# Reshaping an Antibody Fv Against a Cold Shock Domain, Round by Round

The target is a bacterial cold shock domain-containing protein.

Target sequence: MDKTAARGIVPGPSSGVIRSYTPQRPPFGGYITDDTSGKDLYVHKSAVVDAGVAGLEAGQRVTYSIVEDGFGGFKASGLAVGE

Starting binder, an antibody Fv whose residues carry the prefix H: (heavy chain) or L: (light chain), each chain numbered sequentially, while target residues carry no prefix: VH: EVQLVESGGGLIQPGGSLRLSCAASGLTFELDYLSWVRQAPGKGLEWVSVISNLGKANYADSVKGRFTISRDNSKNTLYLQMNSLRAEDTAVYYCARIYPPPYSWGQGTLVTVSS VL: DIQMTQSPSSLSASVGDRVTITCQASQDIDDHLNWYQQKPGKAPKLLIYDADDLDTGVPSRFSGSGSGTDFTFTISSLQPEDIATYYCQQAKKLPITFGQGTRLEIK

Structure prediction before any mutation:
């Protein structure tokens, strides 16, 4: 039986659409609506900066890797803006 | 502004049960990871449980099988069902939004387990 | 489980002093370390997340540094309102664990 609460979310390469991005105020990052799972994934502003992306806007398409977040859930890492 | 308000604490005998509630406001509740953290009188902080934005629960070993965390997104409320209580469960229980930043805490509710 | 060890357990300092508290993790936690302030009778308040990022509204006299296993929390010029117990907390993986706390008093 799958023990994860995030059914349809698995680690690895994925893509999605930016829901929101507020690097200067909480949550100091943003959320991506993942294409495959339809669930929201958190991305911290440092991951955006580390990817060489100046900023994000709602509606932008992005690619990333889904990784564990240390709290029993998942987050986006290795972000790139694109198709 | 985020507000987290705990309730349901009190005095209970060992082996008893108690249900804690945490009413949240000022946050996008359904996206947040929510947690219970406790502090025994005069002691440090101890993580108890976390529930993800998608409902996946995780527990400290000291409470597994006895405590159940749950959330009701329609009521913006976090719960902790505590069964088979022991004296060492005596603590102030804080409700916390612990991921993503910023981390917000309620003021706590006291649970005393004593004969 | 990742054990967090704080030093010192208690500390007495004068207003204006530089205060340093250290935290050591038993395993590599990258930069996934938070610092909290807890005043008597109050809930913990986050000051620093991810080792060196100040939370919104936290005064600039507070700072953090480190990565891996060794972390430092600094108050550059101690103020009377900084009387509190300070906790580090790793956010790398479950179970979430806290340091034992450092009680800070003003001489």
């Amino acid at each position: 039986m799958d023990k994860t609460a995030a059914r349809g979310i698995v680690p690895g390469p994925s893509s999605g659409v930016i829901r929101s991005y507020t690097p200067q105020r909480p949550p100091f990052g943003g959320y991506i609506t993942d294409d495959t799972s339809g669930k929201d994934l958190y991305v911290h502003k440092s991951a955006v900066v580390d990817a060489g992306v100046a900023g994000l806007e709602a509606g932008q398409r992005v690619t990333y890797s889904i990784v564990e977040d240390g709290f029993g859930g998942f987050k986006a890492s290795g972000l790139a803006v694109g198709e | 502004e985020v507000q987290l308000v705990e309730s349901g604490g009190g005095l209970i005998q060992p082996g008893g049960s108690l249900r804690l509630s945490c009413a949240a406001s000022g946050l996008t509740f359904e996206l947040d990871y929510l947690s219970w953290v406790r502090q025994a009188p005069g002691k440090g902080l101890e993580w108890v449980s976390v529930i993800s934005n998608l409902g996946k629960a995780n527990y400290a070993d000291s409470v597994k099988g006895r405590f159940t965390i749950s959330r009701d997104n329609s009521k913006n409320t976090l719960y902790l069902q505590m069964n088979s209580l022991r004296a060492e469960d005596t603590a102030v229980y804080y409700c916390a939004r612990i991921y993503p930043p910023p981390y917000s805490w309620g003021q706590g509710t006291l649970v005393t387990v004593s004969s | 489980d990742i054990q967090m060890t704080q030093s010192p357990s208690s500390l007495s300092a004068s207003v204006g002093d530089r205060v340093t508290i250290t935290c050591q993790a038993s395993q590599d936690i990258d930069d996934h370390l938070n610092w909290y302030q807890q005043k008597p009778g109050k809930a913990p308040k986050l000051l620093i997340y991810d080792a060196d990022d100040l939370d919104t509204g936290v005064p600039s006299r507070f700072s953090g540094s480190g990565s891996g296993t060794d972390f430092t929390f600094t108050i550059s010029s101690l103020q009377p309102e900084d009387i509190a117990t300070y906790y580090c907390q790793q956010a790398k993986k479950l179970p979430i664990t806290f340091g034992q706390g450092t009680r800070l008093e003003i001489k």

Every structure and every binding outcome described here is computed, not measured in a laboratory.

## Round 1: H: Y to R at position 33

The mutation is Y to R at position 33 of the heavy chain, in CDR-H1. It is predicted to be destabilizing for binding, so the starting design remains the reference. In that design, H:Y33 lies against target residues D69, F71 and G73, and its side chain hydrogen-bonds to D69 and to the backbone of F74. The model does not place R33 reliably, so its new contacts cannot be read. A likely reason for the loss is that arginine, though able to hydrogen-bond, has no aromatic ring to set against F71.

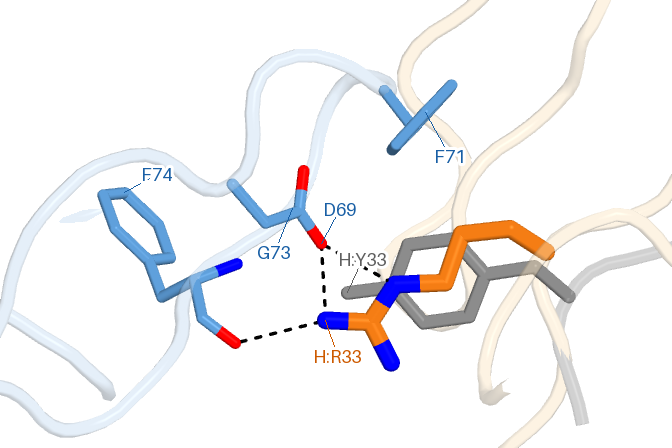
Close-up of H: Y to R at position 33, with the old side chain in gray, the new one in orange and target residues D69, F71, G73 and F74 in blue. The close-ups each come from a single predicted structure, whose polar contacts are dashed; some don't hold up in repeat predictions, and the text doesn't count them.

## Round 2: H: L to N at position 31

Here L becomes N at position 31, also in CDR-H1. The predicted binding verdict is worsened, and the reference stays put. H:L31 touches three target residues, R19, Y31 and D40; N31 keeps only Y31. Elsewhere, H:P102 loses its contact with F28. Asparagine is smaller along its side chain and more polar than leucine, which probably makes it a poorer partner for the ring of Y31.

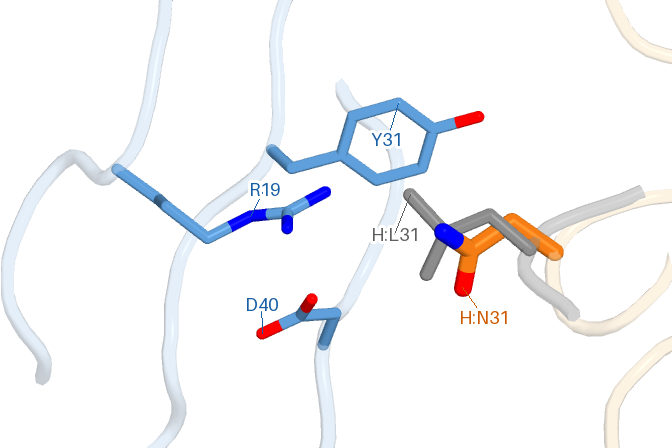
Close-up of H: L to N at position 31, with target residues R19, Y31 and D40.

## Round 3: L: A to G at position 91

This mutation takes A to G at position 91 of the light chain, in CDR-L3. My guess, from the computed result, is that it leaves binding about unchanged, and the reference is kept. L:A91 makes a small contact with F71 on the target, and G91 only grazes the same ring. Removing one methyl group takes away little surface, which may be why so little changes.

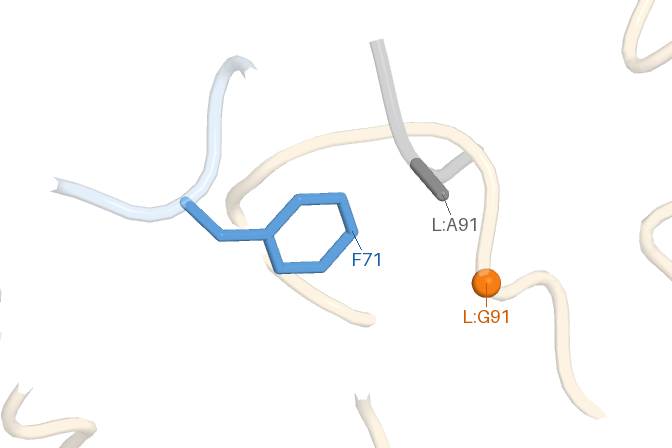
Close-up of L: A to G at position 91, with target residue F71.

## Round 4: L: A to W at position 91

The same position now goes from A to W. Of the two designs, the variant is the predicted better binder, and it becomes the new reference. W91 leaves F71 and rests on target residue H44 instead, and the whole binder settles differently. H:S52 now hydrogen-bonds to the backbone of G72, and H:L54 reaches F74 but gives up K39. H:Y99 loses Y42, and H:P102 loses F28. The large aromatic surface of tryptophan probably helps by covering H44, although the shift makes it hard to separate that from the new contacts at G72.

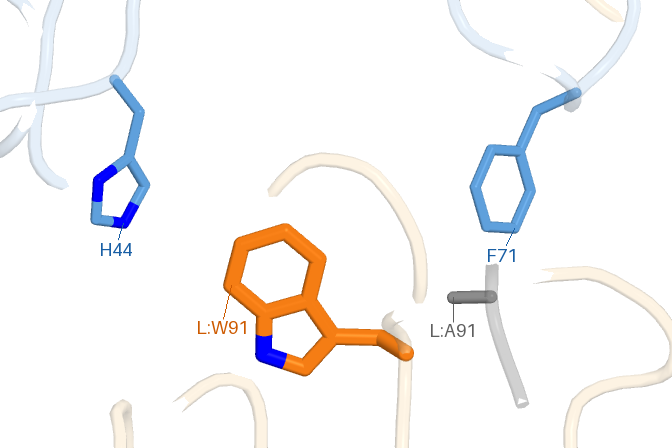
Close-up of L: A to W at position 91, with target residues H44 and F71.

## Round 5: H: Y to F at positions 99 and 103

Two tyrosines of the heavy chain become phenylalanine together: Y to F at position 99 and Y to F at position 103, both in CDR-H3. Carrying them, the binder is predicted to interact with the target more strongly than the reference does, so the pair is carried forward. F99 stays against F71, just as Y99 did. F103 no longer holds the contact with F28 that Y103 had, while H:P100 gains one with Y31. Phenylalanine keeps the ring and drops the polar hydroxyl, which may suit the greasy surroundings of F71. The two mutations were not tested apart, so neither can claim the gain.

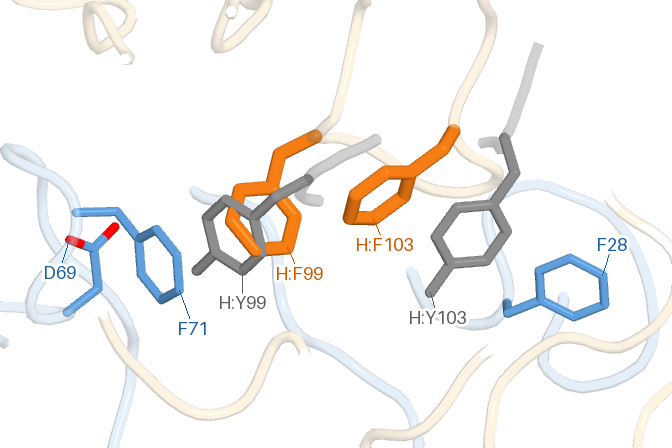
Close-up of H: Y to F at positions 99 and 103, with target residues F28, D69 and F71.

## Round 6: one heavy-chain and three light-chain mutations

The heavy chain takes P to E at position 100, in CDR-H3. The light chain takes D to H at position 50, in CDR-L2, and K to L at position 92 and L to W at position 94, both in CDR-L3. The set is predicted to be strongly destabilizing for binding, and the reference is unchanged. There, H:P100 sits against target residues Y31 and Y42, L:D50 hydrogen-bonds to H44, L:L94 covers F71, and L:K92 only brushes F71. The variant's pose is too uncertain to show what replaces these. Putting a charged glutamate where proline met two aromatic rings is one plausible cause, but the four changes cannot be separated.

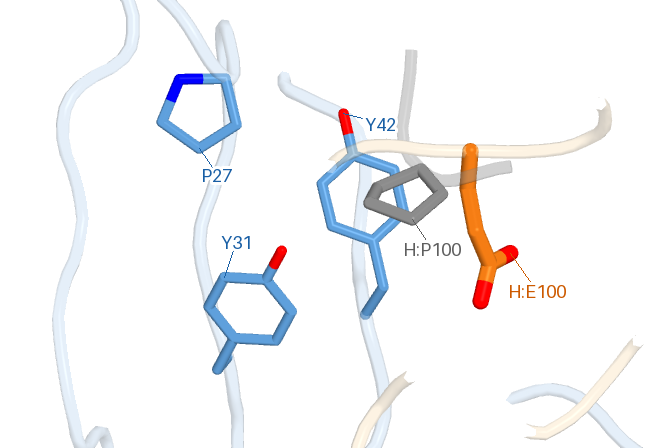
Close-up of H: P to E at position 100, with target residues P27, Y31 and Y42.

## Round 7: H: S to N at position 52

In CDR-H2, S becomes N at position 52. The predicted binding verdict is worsened, and the reference keeps its serine. H:S52 hydrogen-bonds through its side chain to the backbone of target residue G72; N52 merely skims G72 and G73. The binder shifts as well: H:L54 trades F74 for K39, H:I98 gains F71, H:F99 gains Y42, H:K56 loses G72 and H:P100 loses Y31. Asparagine can also hydrogen-bond, so the likely problem is that this longer side chain does not find the same partner in this pose.

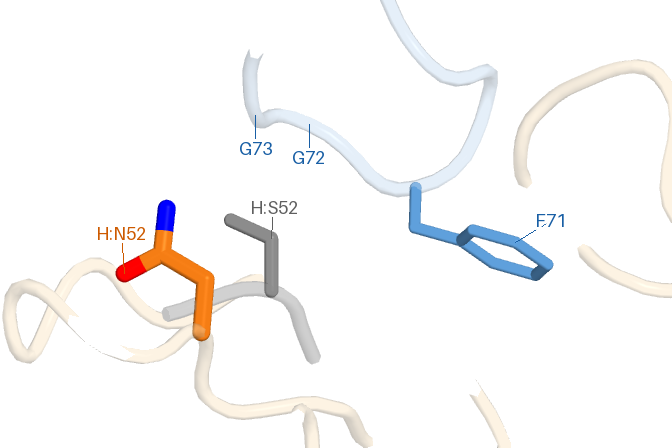
Close-up of H: S to N at position 52, with target residues F71, G72 and G73.

## Round 8: H: S to Y at position 52, with P to N at position 101

Position 52 changes again, now S to Y, together with P to N at position 101 in CDR-H3. My guess, following the prediction, is that this pair weakens binding by a large margin; the reference stands. It loses a serine that hydrogen-bonds to the backbone of G72 and a proline that rests on Y42. No trustworthy placement exists for either new side chain. Tyrosine is far bulkier than serine, so crowding near G72 is a possible reason, but the asparagine may share the blame.

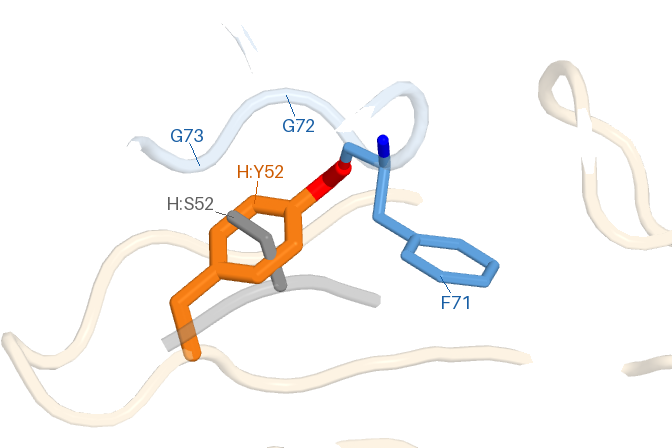
Close-up of H: S to Y at position 52, with target residues F71, G72 and G73.

## Round 9: two heavy-chain and two light-chain mutations

The heavy chain takes S to R at position 52 and F to G at position 99. The light chain takes D to G at position 50 and D to N at position 53, both in CDR-L2. Of the two designs, the reference is predicted to be much the better binder, and it is retained. In it, H:S52 bonds to G72, H:F99 covers F71, L:D50 hydrogen-bonds to H44, and L:D53 forms a salt bridge with target residue K45. Glycine has no side chain to cover F71, and asparagine has no charge to pair with K45. Either loss could hurt, but the model gives no dependable pose and the test cannot divide the damage.

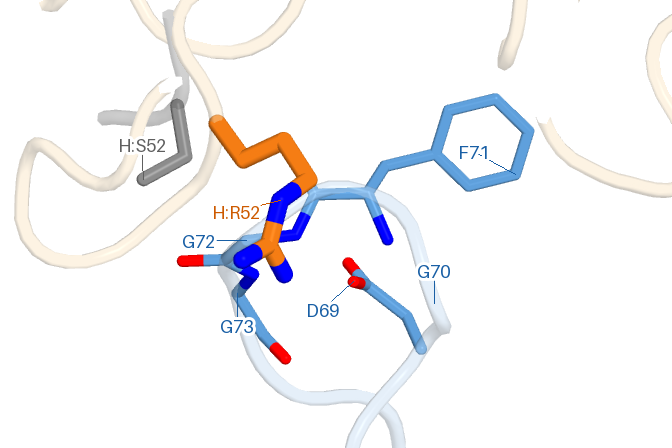
Close-up of H: S to R at position 52, with the variant laid onto the earlier design's pose and target residues D69, G70, F71, G72 and G73.

## Round 10: H: V to M at position 50

V becomes M at position 50, at the edge of the interface in CDR-H2. Carrying it, the binder is predicted to hold the target less tightly than the reference, which therefore stays. H:V50 just reaches F71, whereas the longer M50 lies firmly against it, and H:P101 gains F28. In exchange, L:I96 loses its own contact with F71. The larger side chain may be displacing a light-chain partner from the same ring, so an added contact need not be a net gain.

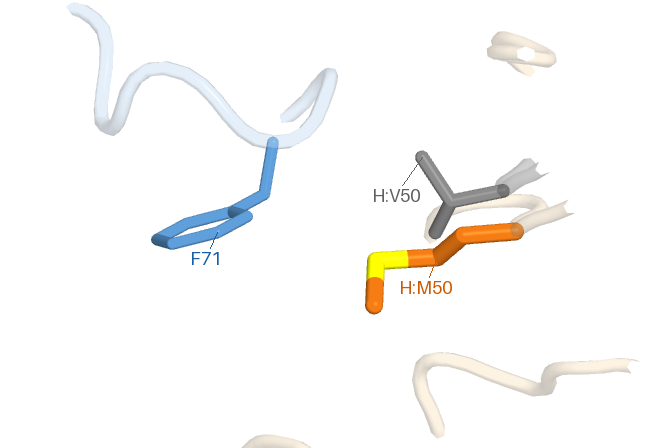
Close-up of H: V to M at position 50, with target residue F71.

## Round 11: two heavy-chain and two light-chain mutations

The heavy chain takes Y to R at position 33 and F to I at position 99; the light chain takes D to E at position 50 and L to I at position 94. Together they are predicted to be severely destabilizing for binding, and the reference holds. H:Y33 hydrogen-bonds to D69 and lies against D69, F71 and G73. H:F99 and L:L94 also cover F71, while L:D50 hydrogen-bonds to H44. The variant cannot be placed with confidence. Two aromatic rings near F71 are lost at once, a reasonable suspect, though the light-chain changes may contribute.

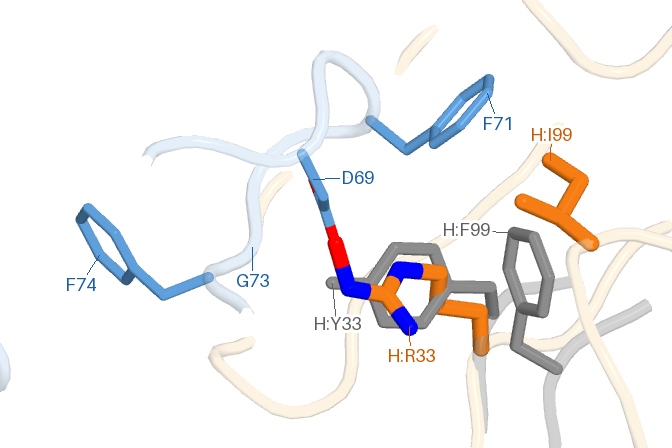
Close-up of H: Y to R at position 33 and F to I at position 99, with target residues D69, F71, G73 and F74.

## Round 12: H: Y to F at position 33, with L: D to R at position 31

Position 33 of the heavy chain goes from Y to F, and position 31 of the light chain, in CDR-L1, goes from D to R. The predicted binding verdict is much worsened, and neither mutation is carried forward. F33 would keep the ring that faces F71 but lacks the hydroxyl needed for the hydrogen bond to D69, which may explain part of the drop. L:D31 has no lasting contact with the target in the reference. The variant's pose is unreliable, so a harmful effect of R31 cannot be excluded.

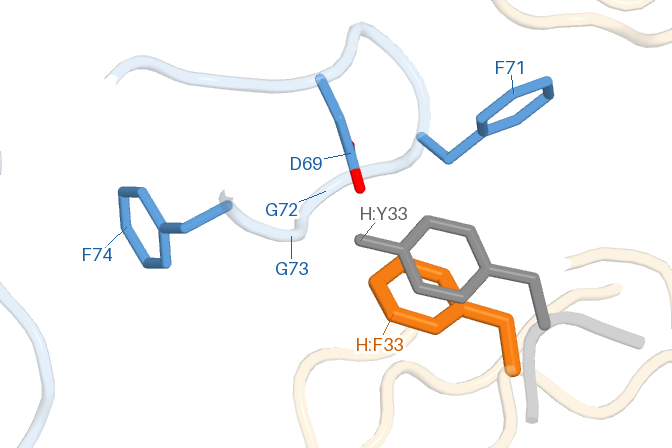
Close-up of H: Y to F at position 33, with target residues D69, F71, G72, G73 and F74.

## Round 13: H: L to E at position 54

In CDR-H2, L becomes E at position 54. My guess, in line with the prediction, is that this weakens binding; the reference keeps leucine. H:L54 rests on F74, while E54 turns to K39 and forms a salt bridge. The binder shifts, H:I98 gains F71, and H:F99 gains Y42 and D69. However, H:S52 loses its hydrogen bond to the backbone of G72, and H:K56 leaves G72 too. The new charge pair apparently does not repay those losses.

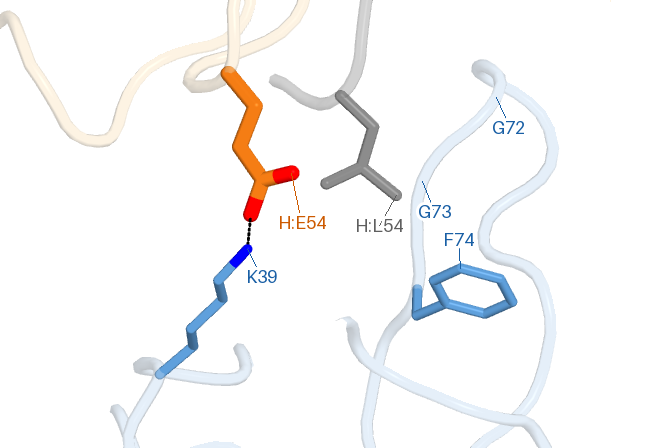
Close-up of H: L to E at position 54, with target residues K39, G72, G73 and F74.

## Round 14: one heavy-chain and three light-chain mutations

The heavy chain takes L to N at position 31. The light chain takes D to E at position 30 and H to D at position 32, both in CDR-L1, and W to G at position 91. Of the two designs, the reference is predicted to be far the better binder, and it remains. In this reference, H:L31 and L:D30 have no settled contact with the target, and their replacements find none. L:H32 loses a faint touch on S46. G91 gives up H44 for a slight brush with F71, and H:P100 loses Y31. Losing tryptophan's broad surface may matter, but these contacts do not account for so large a drop.

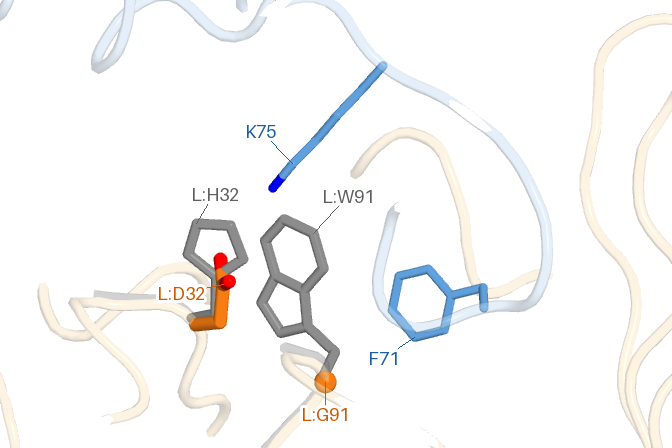
Close-up of L: W to G at position 91 and H to D at position 32, with the old binder laid onto the new pose and target residues F71 and K75.

## Round 15: two heavy-chain and two light-chain mutations

The heavy chain takes S to N at position 52 and P to G at position 101; the light chain takes W to A at position 91 and I to L at position 96. Carrying all four, the binder is predicted to interact more strongly than the reference, and it becomes the new reference. N52 hydrogen-bonds to the backbone of G72, as S52 did, and H:K56 now does the same. G101 gives up Y42 for a light touch on P27, A91 leaves H44 and only grazes F71, and L96 still covers F71. The pose shifts: H:L54 swaps F74 for K39, H:F99 gains Y42, and H:P100 loses Y31. The second polar link to G72 may help, but no single mutation can be credited.

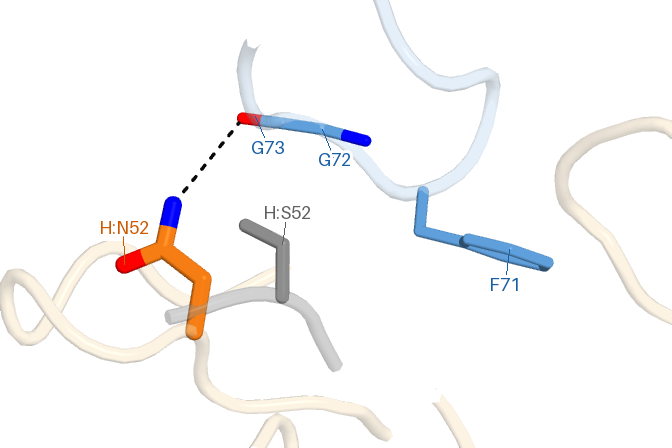
Close-up of H: S to N at position 52, with target residues F71, G72 and G73.

## Round 16: L: Y to V at position 49

The mutation is Y to V at position 49, a light-chain framework residue. It is predicted to be destabilizing for binding, so the reference is unchanged. L:Y49 lies against target residue F28, and V49 has no lasting contact with the target. Valine is smaller and has no aromatic ring, which probably leaves F28 less well covered.

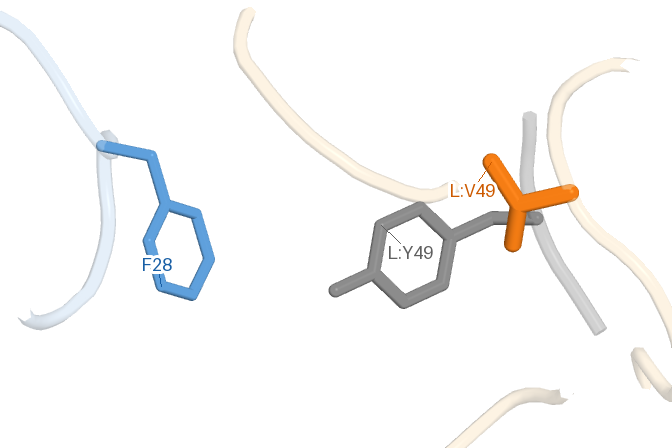
Close-up of L: Y to V at position 49, with target residue F28.

## The best design overall

The best predicted binder is the design from round 15, expected to be far better than the start. Its modelled interface is only moderately confident. Position 91 of the light chain is back to its original alanine.

Best design: VH: EVQLVESGGGLIQPGGSLRLSCAASGLTFELDYLSWVRQAPGKGLEWVSVINNLGKANYADSVKGRFTISRDNSKNTLYLQMNSLRAEDTAVYYCARIFPGPFSWGQGTLVTVSS VL: DIQMTQSPSSLSASVGDRVTITCQASQDIDDHLNWYQQKPGKAPKLLIYDADDLDTGVPSRFSGSGSGTDFTFTISSLQPEDIATYYCQQAKKLPLTFGQGTRLEIK

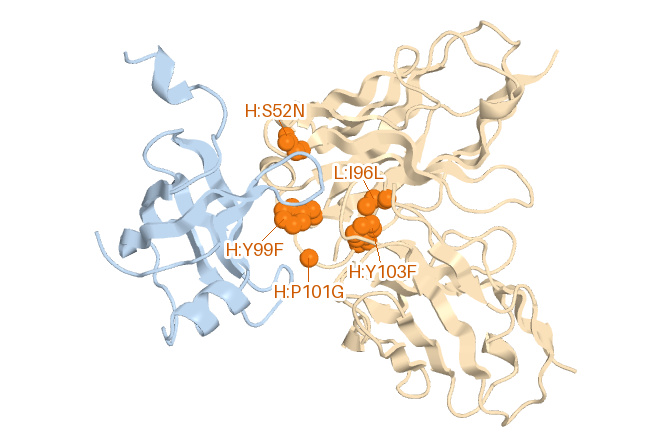
The whole complex, with the target in pale blue, the binder in pale orange and the side chains that differ from the start shown as orange spheres.

## What this target wants from a binder

The predictions favor a greasy, largely aromatic surface around target residue F71, with polar side chains at its edges. H:Y33 is the clearest case: arginine alone is predicted to hurt, and phenylalanine fails in company, so both ring and hydroxyl seem worth keeping. At H:99, phenylalanine arrives in a favorable pair, while glycine and isoleucine appear only in sets that do badly. Leucine at L:94 and L:96 also covers F71. Extra bulk is not automatically useful, as methionine at H:50 shows.

Near G72, position H:52 wants a modest polar side chain that can reach the backbone. Serine does so, and asparagine does so only in the right context: it is unfavorable alone but present in the best design. Tyrosine and arginine there belong to failing sets and look risky. H:K56 can add a second hydrogen bond.

Toward K39 and Y31, leucine is the safer choice at H:54 and H:31, since even a salt bridge to K39 does not rescue glutamate. Tyrosine at L:49 is worth keeping for F28, and proline at H:100 for P27 and Y42, though the evidence against glutamate there comes from a mixed set. Aspartate at L:50 was replaced only in failing sets, so leaving it alone is prudent, not proven.

Finally, L:91 depends on its surroundings. Glycine matches alanine in the starting design, tryptophan improves on it, and alanine returns in the best one. The predictions favor judging such a position again whenever the pose shifts.